Student: The target is a bacterial SCP2 domain-containing protein: MSASEFLNMLPPAYDAEAADGAEGTVQLNVSTPAYVVLTSDGLTVHDGTAADPDVTLIASDEDLISVLRGDLDGVEAFLAGKLQVEGDLQLAKDIPTFFNKDQLA

The starting minibinder is: SEESDRQIELMEIFLEDYLENRGDSPELREILEKFIELADSGGMTEDDFEEIKREALEAIERQQ

Here is the predicted structure of the unmutated complex.
Amino acid sequence: MSASEFLNMLPPAYDAEAADGAEGTVQLNVSTPAYVVLTSDGLTVHDGTAADPDVTLIASDEDLISVLRGDLDGVEAFLAGKLQVEGDLQLAKDIPTFFNKDQLA
Amino acid sequence: SEESDRQIELMEIFLEDYLENRGDSPELREILEKFIELADSGGMTEDDFEEIKREALEAIERQQ
């Protein structure tokens, strides 16, 4: 599964209550860059590069998918060099908790 | 540098989150304490940072 196919699963899996009102733009620098925008209305997915993202995650397609599915711990991914993070580090830490994992399988 | 400072902050945030949410690990806690001391001394090199990441990952894997 490509990251772009996977990212289209995120809006219906997004749990705004788990995100506790988090808002912002998350740049995903995978093989085909994309970004997601978090608002009180939910999560939307966009192709390309955001002008001023709040946080940027850099990973391979497989590693990003694994982290968001809960198959690879985000801290372990960082320690293994599979995930790089720039920007809002607290938001980055919490992103995997924003999703219903049953809907990302 | 600002980039080095942010990477140090990232390490602290991530390891503290791991210790709080994935189960206490005395070995990982010692690694975090060593990391903080080295960062505070101003003597951390890029090689030191990468070695600490390796040590932390190995400690996590041993607790599995």

All structures and outcomes here are computed predictions, not measurements.

The binder's I13, in helix 1, rests against target L89, Q90 and K93. Does I13→Q enhance predicted affinity?

Tutor: No, it diminishes it. Glutamine finds no steady contact, and the binder's E9 and F14 lose target L89 and V85, respectively. This spot probably prefers a nonpolar side chain.

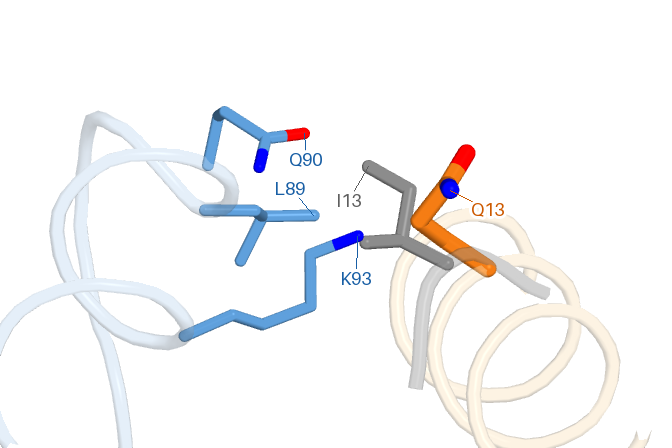
I13→Q beside target L89, Q90 and K93, with the old side chain gray, the new one orange and target residues blue. Here and below, any dashes link polar atoms that lie close in one sampled model; only those that persist from model to model count as bonds in the text.

Student: L15 touches target L79. Is the L15→F mutant predicted to be the better binder?

Tutor: No, far worse. The ring makes no lasting contact, and binder F14 loses target V85. Phenylalanine may be the wrong shape for leucine's space.

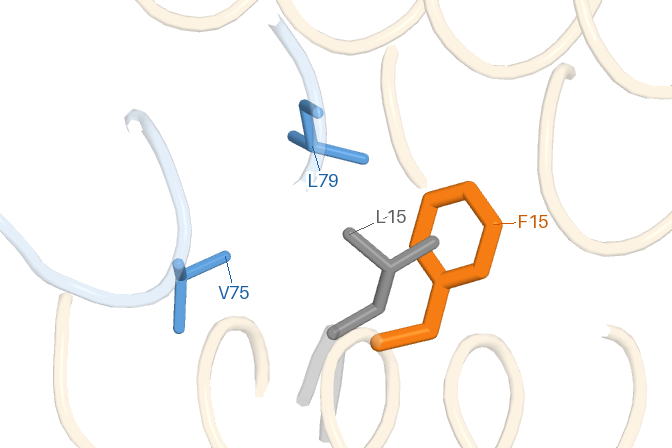
L15→F near target V75 and L79.

Student: Y18 lies against target D73 and V75, while R22 forms a salt bridge with that aspartate. Tighter or looser after Y18→V/R22→N?

Tutor: Much looser, as modelled. Valine keeps only target V75, the bridge disappears, and binder E9 and I13 shed contacts. Lost reach and lost charge could both matter.

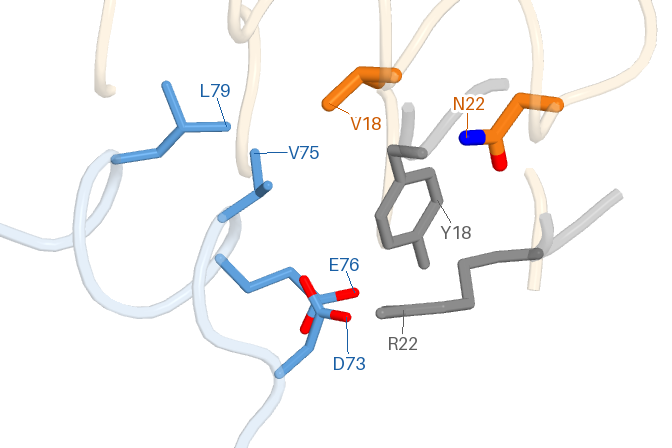
Y18→V/R22→N with target D73, V75, E76 and L79.

Student: F14 sits among target V75, F78, V85 and K93. What's the predicted effect of F14→V on binding?

Tutor: Negative. Valine reaches only target V75 and F78, probably leaving this largely hydrophobic patch underfilled.

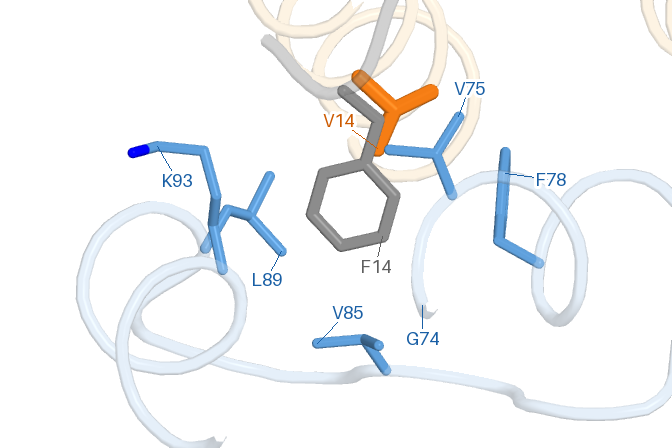
F14→V amid target V75, F78, V85 and K93.

Student: E9 leans on target L89. Does E9→D improve computed affinity?

Tutor: No, it's comparable, so the starting design remains the incumbent. The shorter aspartate only grazes target L89, suggesting that this contact contributes little.

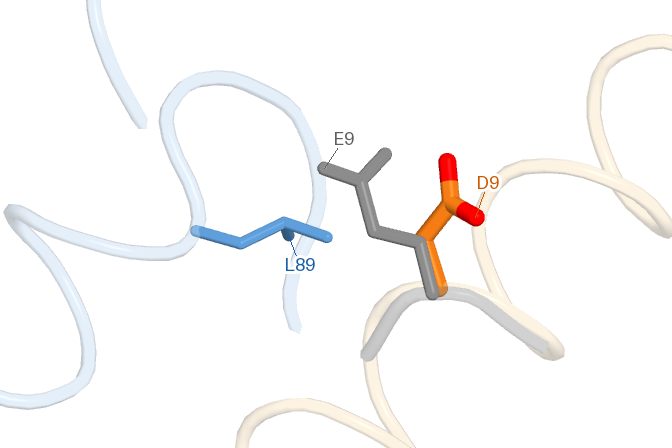
E9→D next to target L89.

Student: E9→K/R22→K changes both that contact and the bridge to target D73. Is this a better binder?

Tutor: No, predicted worse. Both lysines keep those interactions, but binder F14 loses target V85 and binder L57 loses target E76. Neither mutation can be blamed individually.

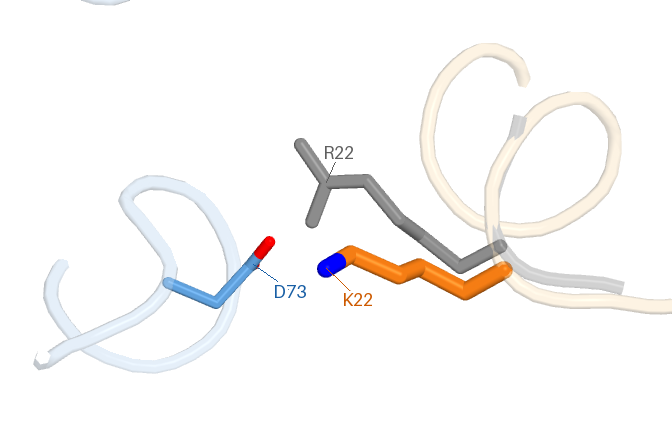
R22→K facing target D73.

Student: L10 nestles against target F78, V85 and L89. Tighter or looser after L10→T?

Tutor: Tighter, by prediction, making this the incumbent. Threonine keeps only target F78, binder I13 loses target Q90 and K93, and binder D17 comes near the like-charged target D94. These contacts don't explain the gain.

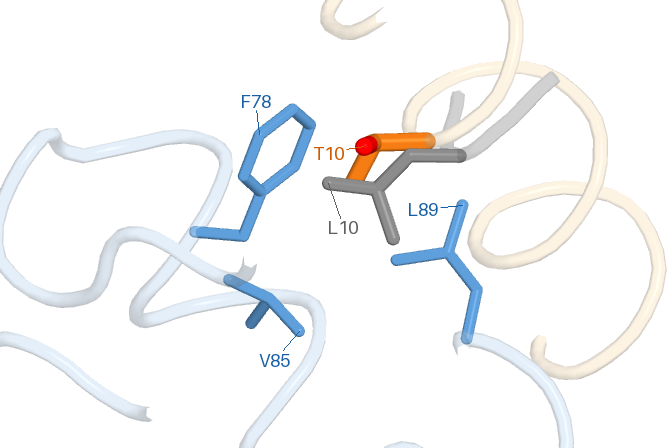
L10→T with target F78, V85 and L89.

Student: Now T10 touches target F78, and L15 touches target L79. What does T10→N/L15→I do to binding?

Tutor: The predicted effect is strongly negative. No reliable bound arrangement emerges. Asparagine's greater polarity or isoleucine's branching near the backbone might disturb the fit.

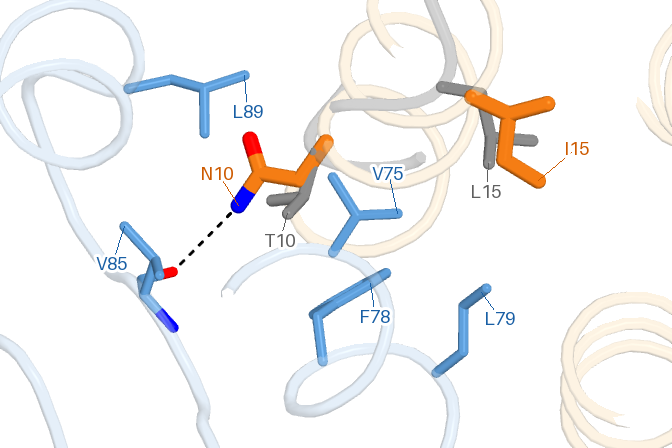
T10→N/L15→I near target F78, L79, V85 and L89.

Student: Does Y18→M, replacing the ring against target D73 and V75, enhance affinity over the incumbent?

Tutor: No, predicted affinity falls sharply, and the binder's placement becomes uncertain. Flexible methionine may be a poor substitute for tyrosine's flat ring and hydroxyl.

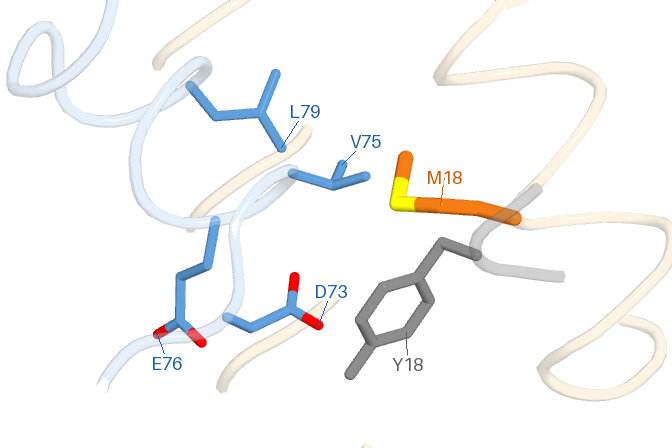
Y18→M beside target D73, V75, E76 and L79.

Student: In helix 3, L57 contacts target E76, L79 and A80. Is L57→P predicted to bind better?

Tutor: No, far worse, with no dependable picture of the complex. Proline lacks the backbone hydrogen bond donor that a helix uses, so it probably distorts this one while also removing leucine's packing.

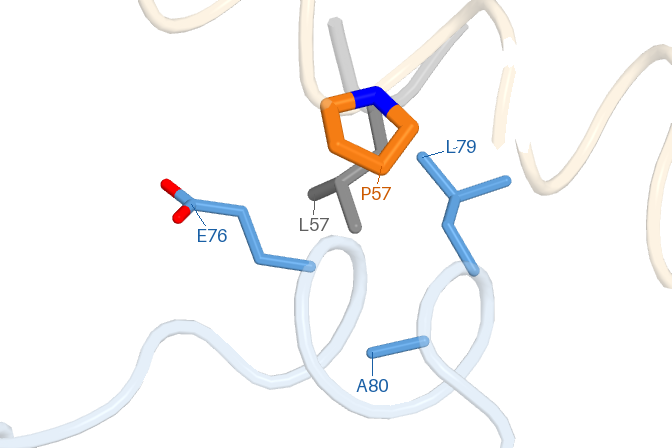
L57→P laid onto the incumbent's pose, by target E76, L79 and A80.

Student: D17 forms a salt bridge with target K93 but also lies near target D94. Tighter or looser after D17→R?

Tutor: Far looser in the prediction. Arginine still touches target K93, but now two positive charges meet. Trading attraction for repulsion is the likely cost.

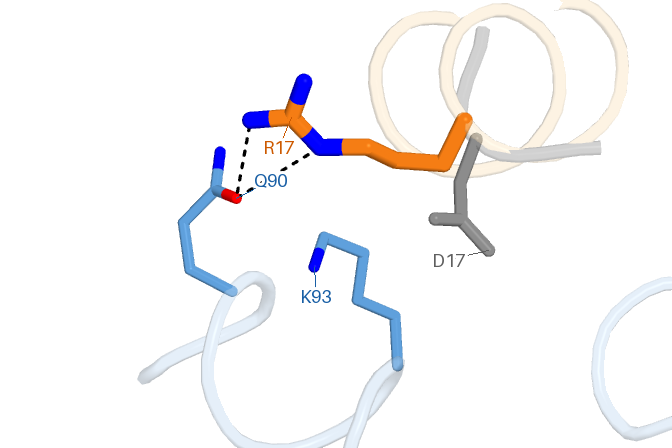
D17→R with target Q90 and K93.

Student: F14 covers the patch around target V75 and F78, and L57 meets target E76, L79 and A80. What's the effect of F14→I/L57→N?

Tutor: Strongly negative for predicted binding, and the new contacts can't be trusted. Shrinking one hydrophobic side chain and making the other polar may weaken both helices' hold, though their shares are unknown.

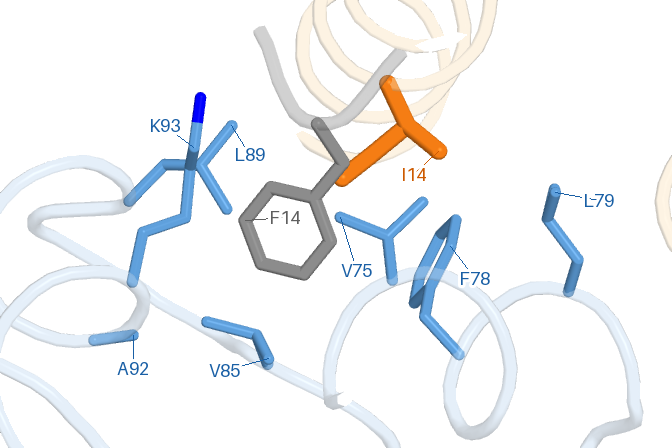
F14→I among target V75, F78, V85 and K93.

Student: I60 rests on target E76. Does I60→Y enhance affinity?

Tutor: No, it's expected to drop steeply. The binder has no convincing placement, so there are no contacts to explain why.

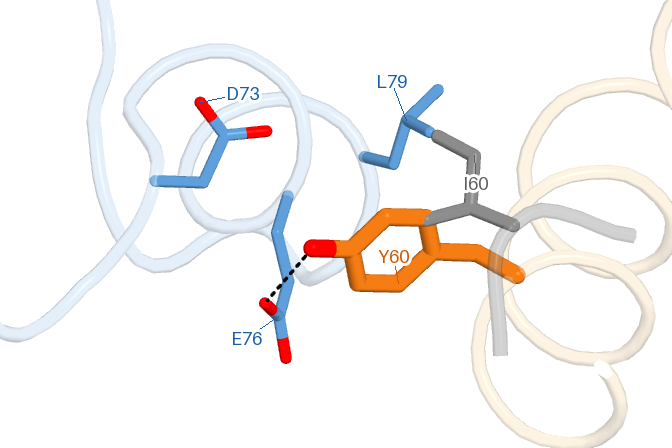
I60→Y near target D73, E76 and L79.

Student: I13 now touches only target L89, and the binder's terminal Q64 hydrogen-bonds to target E76. Is I13→V/Q64→R the better binder?

Tutor: Yes, predicted better, and both mutations join T10 in the incumbent. Valine keeps target L89, while arginine forms a salt bridge with target E76. Binder Y18 also gains packing and a hydrogen bond with that glutamate. The charge pairing plausibly helps, but neither mutation is tested alone.

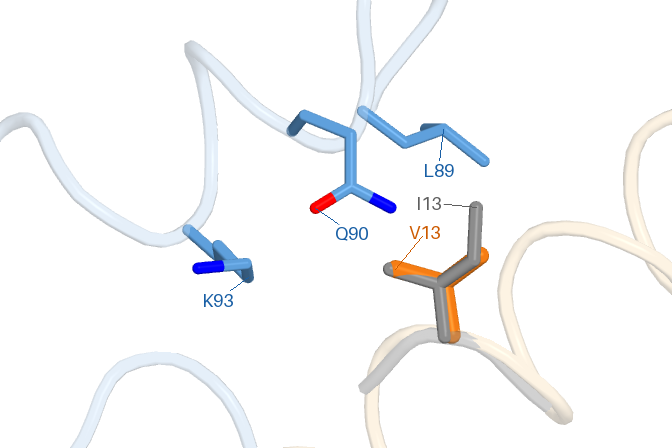
I13→V beside target L89, Q90 and K93.

Student: I60 touches target E76, and R64 pairs with its charge. Tighter or looser after I60→W/R64→K?

Tutor: Neither, really, as modelled, so the incumbent stays. Lysine keeps the bridge, and tryptophan spreads over target D73, V75 and E76, hydrogen-bonding to the last. Binder T10 and F14 gain contacts while L15 and Y18 lose some, perhaps cancelling out. Bulk alone therefore seems unlikely to explain the tyrosine result at this position.

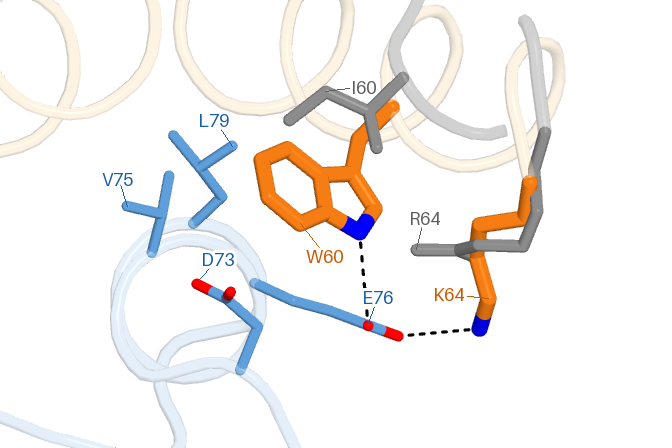
I60→W/R64→K with target D73, V75, E76 and L79.

Student: Q7 just brushes target F78, and R22 bridges to target D73. How does Q7→D/R22→K affect predicted binding?

Tutor: Negatively. Both interactions persist, so the contacts leave this unexplained. Both mutants carrying K22 fare worse, hinting at a preference for arginine, but each has a second mutation.

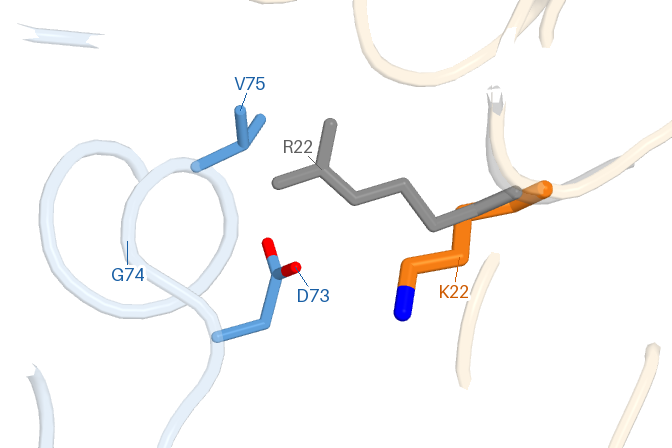
R22→K near target D73, G74 and V75.

Student: V13 contacts target L89. Does V13→F enhance affinity over the incumbent?

Tutor: Yes, predicted affinity rises, and the mutation is kept. Phenylalanine spans target L89, Q90 and K93, although binder E9 loses target L89 and binder Y18 loses target D73. The ring probably covers both the leucine and the carbon-rich stems of its polar neighbours.

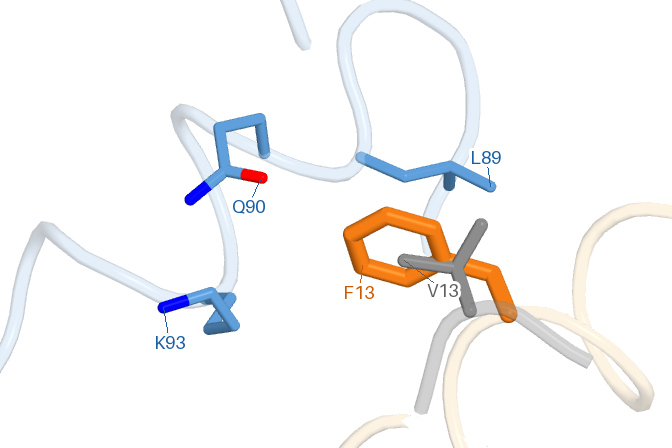
V13→F against target L89, Q90 and K93.

Student: R22 both lies against target D73 and pairs with its charge. Is R22→T predicted to bind better?

Tutor: No, worse. Short, neutral threonine holds no steady contact with the target. As a lone mutation, it suggests that arginine's reach and charge matter here.

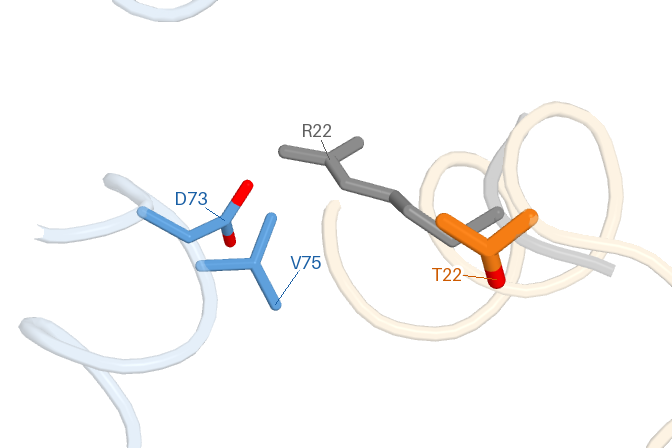
R22→T beside target D73 and V75.

Student: Which design comes out best overall?

Tutor: The one carrying L10→T/I13→F/Q64→R, predicted to bind far better than the start, with a confidently modelled interface: SEESDRQIETMEFFLEDYLENRGDSPELREILEKFIELADSGGMTEDDFEEIKREALEAIERQR

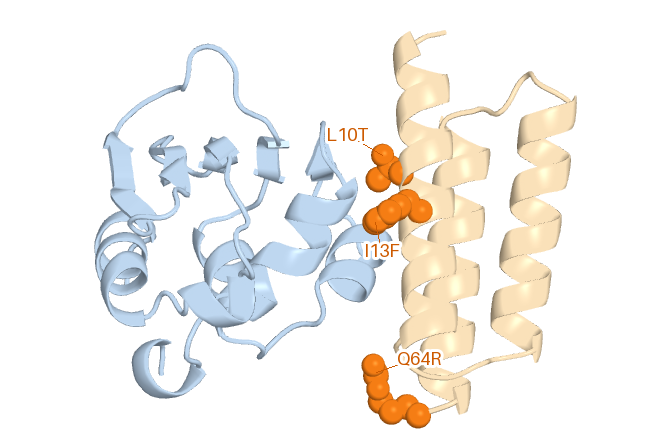
The final complex, with the target pale blue, the binder pale orange and side chains that differ from the start as orange spheres.

Student: So what does this target want from a binder?

Tutor: The predictions favor a hydrophobic centre with complementary charges around it. On binder helix 1, that means aromatic F13 over target L89, Q90 and K93, aromatic F14 among target V75, F78, V85 and L89, and leucine at 15 against target L79. Binder Y18 adds a ring against target V75 and a hydrogen bond to target E76, while position 10 does better with small threonine than with leucine. On helix 3, the binder's K53, A56 and L57 gather around target L79, and its I60 rests on target E76.

For charges, they favor an acid at binder position 17 facing target K93, arginine at 22 facing target D73, and probably a positive residue at 64 facing target E76. They argue against glutamine at 13, shrinking F14, phenylalanine at 15, reversing the charge at 17, removing the ring at 18, shortening R22, proline at 57 and tyrosine at 60.